Interviewer: The target is a thioesterase from Alphaproteobacteria: MTTQPTQGHDGPYPTPIVVTGRSVLPEWIDYNGHMNVAYYGLAFDNAIDQMFDDHIGNGEAYVRAAAQGMFVLQSNMQFLQELRLGQVFSVSFQLIDHDTKRLHFWSEILLDGQVCATQEVLAMHVDLTTKRSAVFPDWLQRRLARLQADHATLARPERLGAKLGIRRGRAPS

The starting binder has 81 residues: METINFFLRARAPLEEAAGRSEEEAEEELEEAAEGALEELLEQYDEDEIEEASELEPVIRLRDEKGRLYVQFEVTVLLPDS

Predicted structure:
Amino acid sequence: MTTQPTQGHDGPYPTPIVVTGRSVLPEWIDYNGHMNVAYYGLAFDNAIDQMFDDHIGNGEAYVRAAAQGMFVLQSNMQFLQELRLGQVFSVSFQLIDHDTKRLHFWSEILLDGQVCATQEVLAMHVDLTTKRSAVFPDWLQRRLARLQADHATLARPERLGAKLGIRRGRAPS
Amino acid sequence: METINFFLRARAPLEEAAGRSEEEAEEELEEAAEGALEELLEQYDEDEIEEASELEPVIRLRDEKGRLYVQFEVTVLLPDS
Repeated sequence: MTTQPTQGHDGPYPTPIVVTGRSVLPEWIDYNGHMNVAYYGLAFDNAIDQMFDDHIGNGEAYVRAAAQGMFVLQSNMQFLQELRLGQVFSVSFQLIDHDTKRLHFWSEILLDGQVCATQEVLAMHVDLTTKRSAVFPDWLQRRLARLQADHATLARPERLGAKLGIRRGRAPS
Repeated sequence: METINFFLRARAPLEEAAGRSEEEAEEELEEAAEGALEELLEQYDEDEIEEASELEPVIRLRDEKGRLYVQFEVTVLLPDS
């Protein structure tokens, strides 16, 4: 357990946070030139991990130092435009809500200002030694409260809370 | 009856585990995922959960930093609300 951060800062935070300079890698592309759906999660996660290291302090270095990490519990993705080999994209991050153990956030993959994919995430803080959820350390709770306050000035994403399914009206019999 | 699917995603750095196999790393991630799932399911009364599937790894990748990336799936059945 760590009682003090080793990375990140106390804010104010970019609103939203944007990680730039991400490249679509050859191993993400199938033989038809389309990005494999499985790799969208990895693309999001890697960028968000960097954002946590750079700004909040709960990224890879935190996992190594404290054996505590963030597990995604649920994710809802939408795929709006294809990504192709060699394209350079950005990932945005907007914290929607948090509690003592969980984050609710919205993230987008952007190419030239166009939204290519979206992800709504519920994530949980987990102690990797005990294999159980763990409350955020005090310094992290304070940073998340600040982050949520900073990000409350953002417009609510239009697709937040979208449900999956085929909606059928009641047909006359 | 309502069905909820969870896709629990986790990563572990393999290079930190001197002598630790990829299989051992995956077992550790699965145990942590089971713990997280148990915590999530505590939001429901035991009577509300009619059935839950076993936790299954459905995606297994190694990222460019050598970290094992595993996505697990579980399906939970709840009664109609």

What is the site like?

Designer: The binder's first strand runs beside the target strand carrying Phe71 to Gln74. Its first helix reaches target Phe71, Lys131 and Arg132, while later strands cover a target helix bearing Leu42 and Asp45. All structures and binding changes here come from computation, not measurement. Each variant is compared with the parent sequence, the best so far.

Interviewer: Binder Ala33 and Ala36 graze target Phe71, and Glu38 pairs with target Arg132. Do A33D, A36P and E38R improve binding, or are they a liability?

Designer: They're a large predicted liability, leaving no reliable pose. Proline may disrupt the helix and arginine may repel Arg132, but the effects can't be separated.

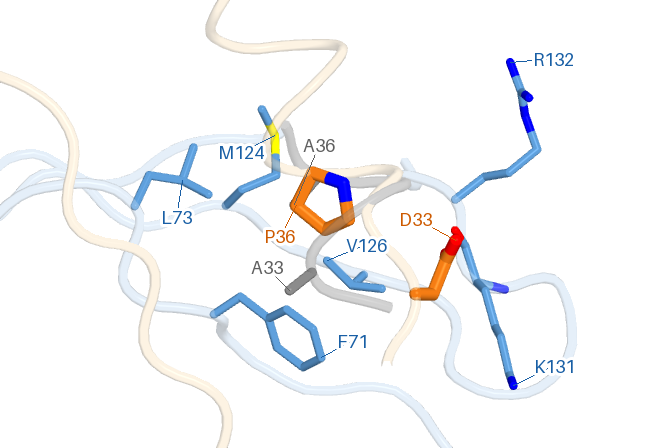
A36P and A33D near Phe71, Leu73 and Met124, with old side chains gray, new ones orange and target residues blue. Each close-up shows one of several predicted models, with close polar atoms joined by dashes; the discussion ignores those that don't recur across predictions.

Interviewer: Leu29 brushes target Phe71. Does L29N make the binder stick better?

Designer: No, predicted binding is far worse, with no convincing placement. So light a contact hardly explains that; perhaps leucine supports the binder's own fold.

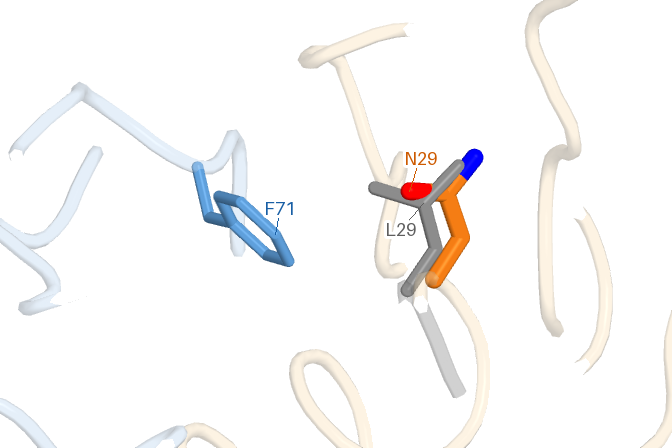
L29N near Phe71.

Interviewer: Ala32 rests against target Phe71 and Lys131. Does A32M reduce affinity?

Designer: No, it raises predicted affinity and is kept. Methionine retains both contacts and reaches target Leu128, probably covering more of this hydrophobic patch.

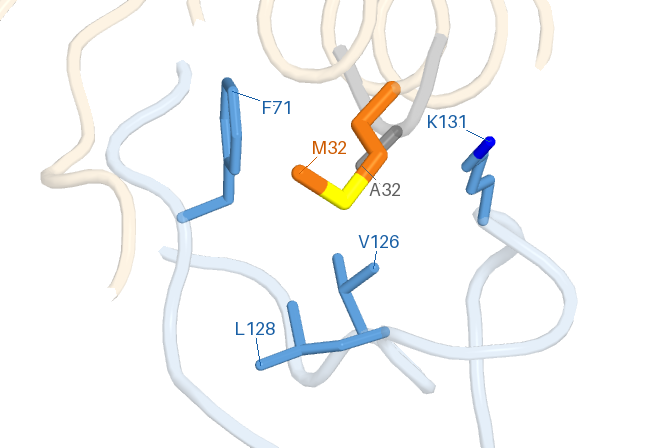
A32M with Phe71, Leu128 and Lys131.

Interviewer: Next come F6Y, R9S and K65R. Phe6 touches target Gln74, Arg9 bonds with target Asp45, Ser75 and Gln119, and Lys65 pairs with target Glu60. Does this variant outperform the parent sequence?

Designer: No, it's predicted to underperform. Tyr6 and Arg65 keep those contacts, though Arg65 nears the positive target Arg64. Ser9 holds only a backbone bond to target Val72, so losing arginine's polar network is a plausible cause.

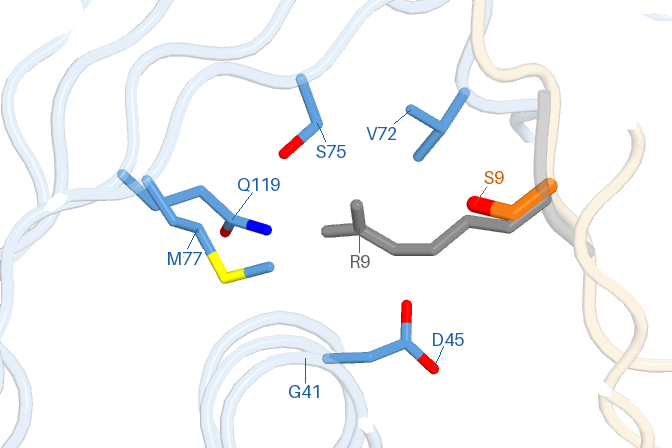
R9S with Asp45, Val72, Ser75 and Gln119.

Interviewer: Phe7 skims the target strand, and Tyr69 hydrogen-bonds to target Gly41, Leu42 and Asp45. Would you expect F7R and Y69F to help engagement?

Designer: Yes, they're predicted to help, and both stay. The binder strand slides by two residues, so Arg7 takes over Arg9's bonds to Asp45, Val72, Ser75 and Gln119. Phe69 packs against its old partners without the hydroxyl. Either swap could be responsible.

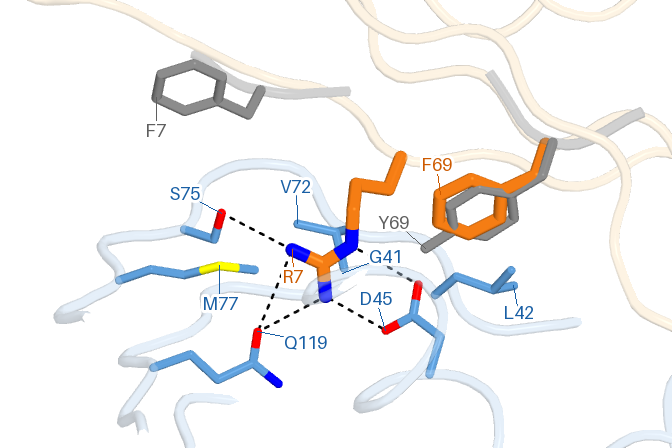
F7R and Y69F near Leu42, Asp45 and Gln119, with the old binder overlaid on the new pose.

Interviewer: Arg7 now holds that network, and Arg11 touches target Leu128. Are R7L and R11K an improvement or a liability?

Designer: A predicted liability. Lys11 finds target Asn46 and Asp49, but Leu7 only grazes the strand. Leucine cannot supply arginine's salt bridge or side-chain hydrogen bonds, which likely matters.

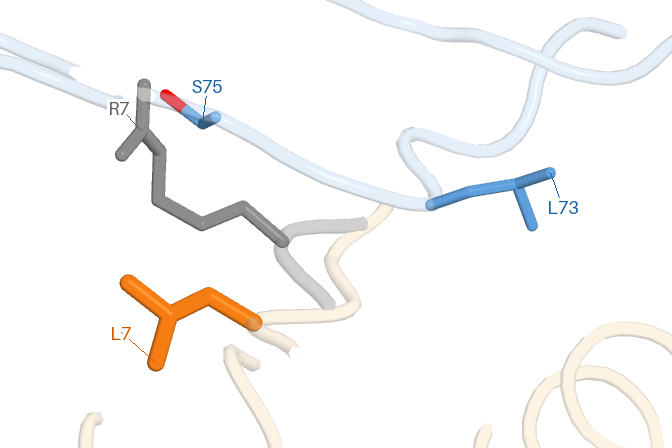
R7L near Leu73 and Ser75, with the old binder overlaid on the new pose.

Interviewer: Phe6 now lies against target Leu73, and Arg9 bonds with target Asn46 and Asp49. Do F6Y and R9S make it stick better?

Designer: No, modelled binding is much worse. The strand apparently slips back, putting Tyr6 on Gln74 and Ser9 opposite Val72. Binder Arg11 picks up Asp45, but serine seems too short to replace Arg9's side-chain bonds.

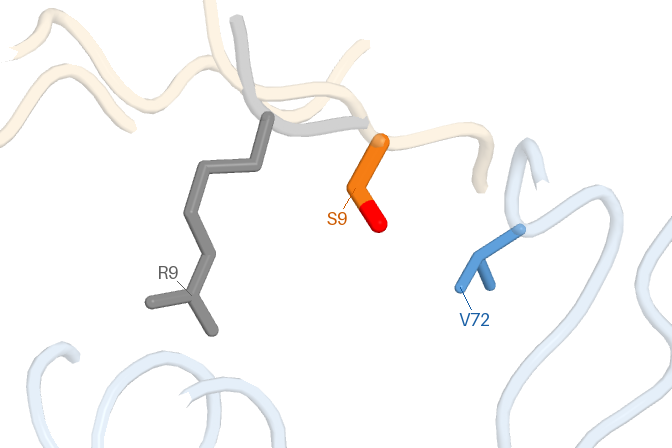
R9S beside Val72, with the old binder overlaid on the new pose.

Interviewer: Glu31 forms a salt bridge with target Lys131. Does E31R reduce affinity?

Designer: No, predicted affinity is about level, so the parent sequence stands. Arg31 has little contact with Lys131, suggesting that bridge is dispensable.

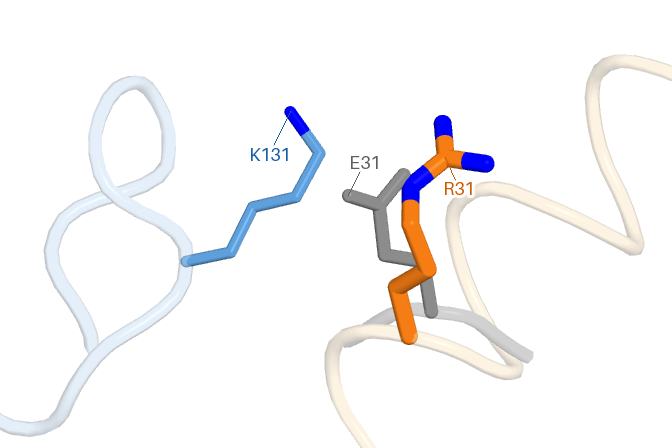
E31R beside Lys131.

Interviewer: What about R7Q, L8A and R9M? The arginines pair with target Asp45 and Asp49, and Leu8 touches target Phe71. Does this variant outperform?

Designer: No, it's computed to underperform badly. Ala8 still meets Phe71, Gln7 scarcely touches the strand, and Met9 packs against target Gly41 and Val72. Removing both charges from this acidic region is the likely cost.

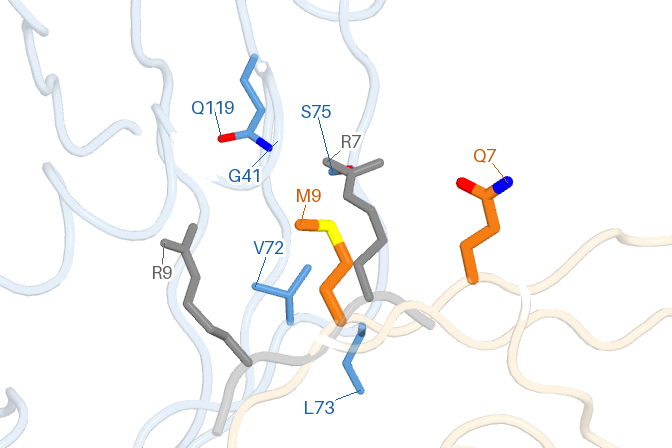
R9M and R7Q near Gly41, Val72 and Gln119, with the old binder overlaid on the new pose.

Interviewer: Arg62 grazes target Leu42, and Arg67 pairs with target Glu60. Should R62F and R67P help engagement?

Designer: No, they're predicted to hinder it severely, and no dependable pose emerges. Proline removes the bridging charge and may distort its strand, though R62F could contribute.

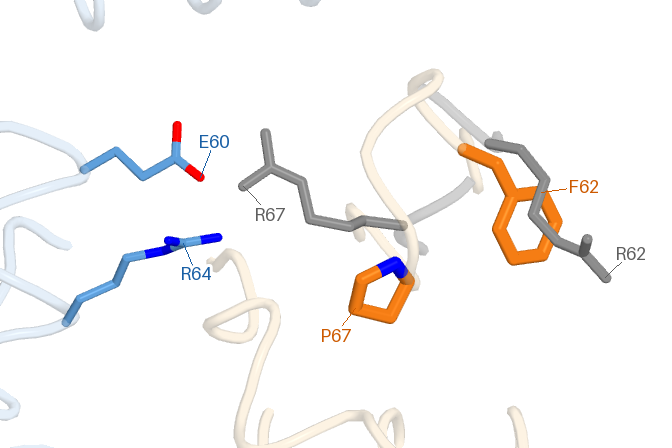
R67P and R62F, with Glu60 and Arg64.

Interviewer: Glu64 touches target Leu25 and hydrogen-bonds to Trp28 and Asn46 there, while Phe69 covers target Gly41, Leu42 and Asp45. Do E64N and F69N help or hurt?

Designer: They hurt predicted binding. Both asparagines make only glancing contact, the pose shifts, and binder Glu38 loses target Arg132. The shorter side chains probably fit this face less snugly.

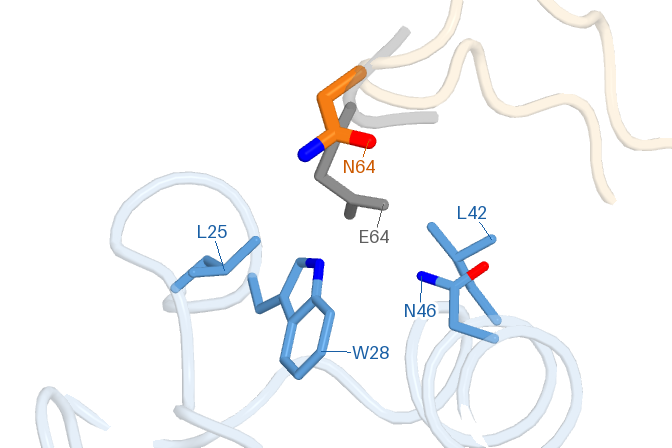
E64N with Leu25, Trp28 and Asn46.

Interviewer: Phe6 touches target Leu73, Ala10 has no steady partner, and Gly35 brushes target Arg132. Do F6Y, A10G and G35H make it stick better?

Designer: Yes, predicted binding improves, and all three carry forward. His35 packs against and hydrogen-bonds to target Lys131 and Arg132, while Gly10 skims Phe71. The strand returns to its original alignment: Tyr6 meets Gln74, Arg7 bonds through its backbone to Gln74, and Arg9 regains Asp45. Histidine's new contacts plausibly help, but no swap is isolated.

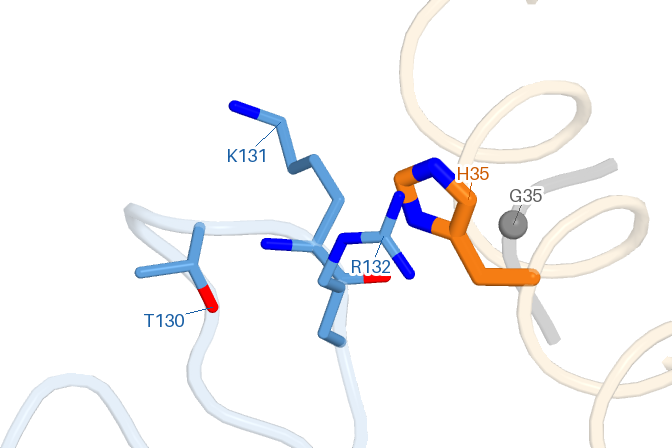
G35H with Thr130, Lys131 and Arg132.

Interviewer: Arg7 now bonds with target Gln74 and Ser75, and Arg9 with target Asp45, Ser75 and Gln119. Do R7F and R9S reduce affinity?

Designer: Yes, they reduce predicted affinity. Phe7 and Ser9 make only backbone bonds, to Ser75 and Val72. Again, the missing arginine network is a likely reason.

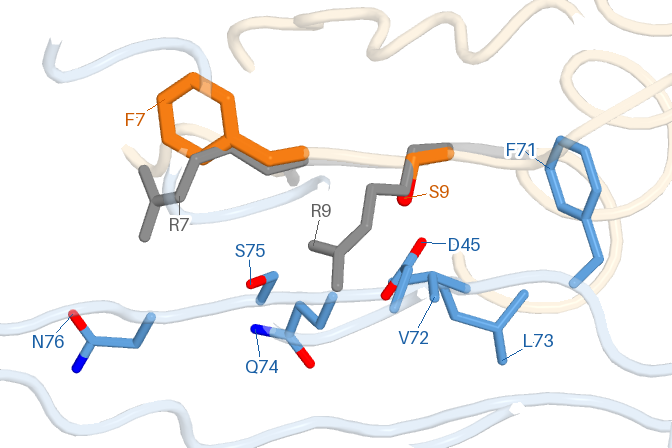
R9S and R7F with Asp45, Val72, Gln74 and Ser75.

Interviewer: Gly10 skims target Phe71, and Glu28 touches target Lys131. Does the variant with G10M and E28F outperform?

Designer: No, they're predicted to perform alike, so neither swap stays. Both new side chains reach target Leu128, but binder Met32 loses it, perhaps merely trading one contact for another.

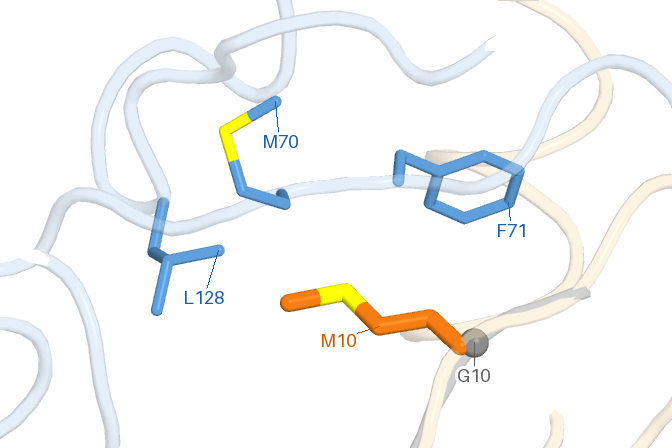
G10M with Phe71 and Leu128.

Interviewer: Arg9 pairs with target Asp45, His35 holds target Lys131 and Arg132, and Ile59 touches target Ala38. Would R9M, H35Q and I59W help engagement?

Designer: No, the prediction is far worse. Met9 keeps only Val72, Gln35 only a hydrogen bond to Arg132, and Trp59 stays on Ala38. Weakening two patches at once may explain the size of the drop.

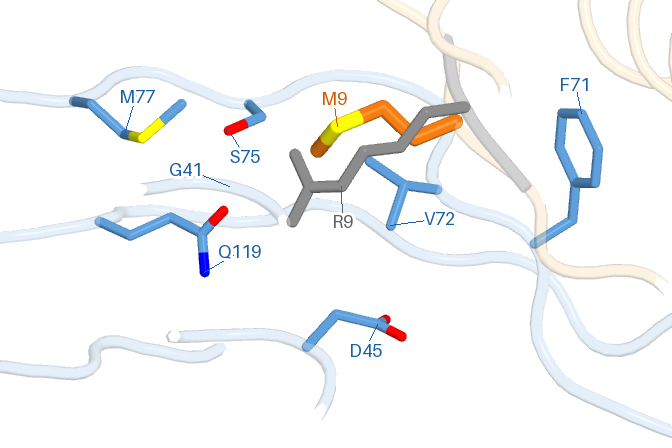
R9M with Asp45, Val72, Ser75 and Gln119.

Interviewer: Arg11 bonds with target Asp45, Asn46 and Asp49. Is R11L an improvement or a liability?

Designer: Neither; it's predicted to be about neutral and isn't kept. Leu11 only brushes target Leu42 and Asp45. Binder Arg67 also pairs with Asp49 in the parent sequence, which may make Arg11 redundant.

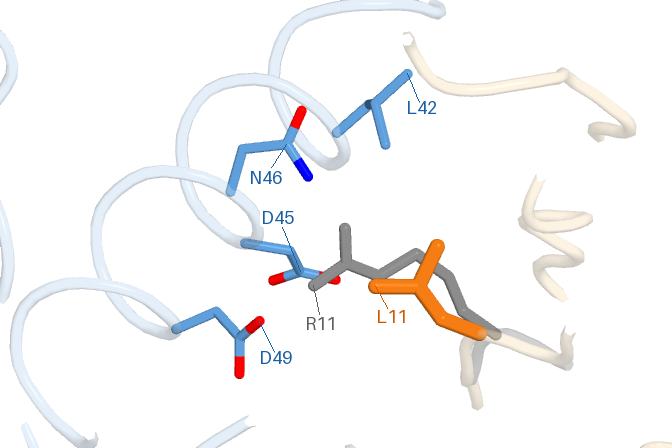
R11L with Leu42, Asp45, Asn46 and Asp49.

Interviewer: Which design is best overall?

Designer: The one combining F6Y, F7R, A10G, A32M, G35H and Y69F, predicted to bind far better than the start: METINYRLRGRAPLEEAAGRSEEEAEEELEEMAEHALEELLEQYDEDEIEEASELEPVIRLRDEKGRLFVQFEVTVLLPDS

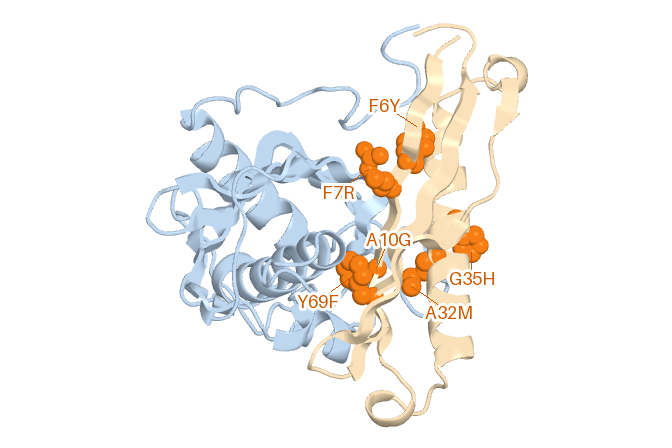
The final complex, with the target pale blue, the binder pale orange and changed side chains as orange spheres.

Interviewer: What does this target want from a binder?

Designer: The predictions favor a strand paired with target Val72 to Gln74, with an arginine reaching Asp45, Ser75 and Gln119. That is binder Arg9 in the final design, and every variant replacing it, always alongside other swaps, fares worse.

They also favor methionine at binder position 32 against target Phe71 and Leu128, the one gain traced to a single swap. The improved designs add histidine at 35 beside target Lys131 and Arg132, and phenylalanine at 69 over target Leu42. Binder Glu38 and Arg67 keep salt bridges to target Arg132 and Glu60, whereas the bridges from positions 11 and 31 seem optional.

The predictions argue against stripping the arginines at 7 and 9, putting asparagine at 29 and, less certainly, shortening 64 and 69 or placing proline in the contacting helix or strands.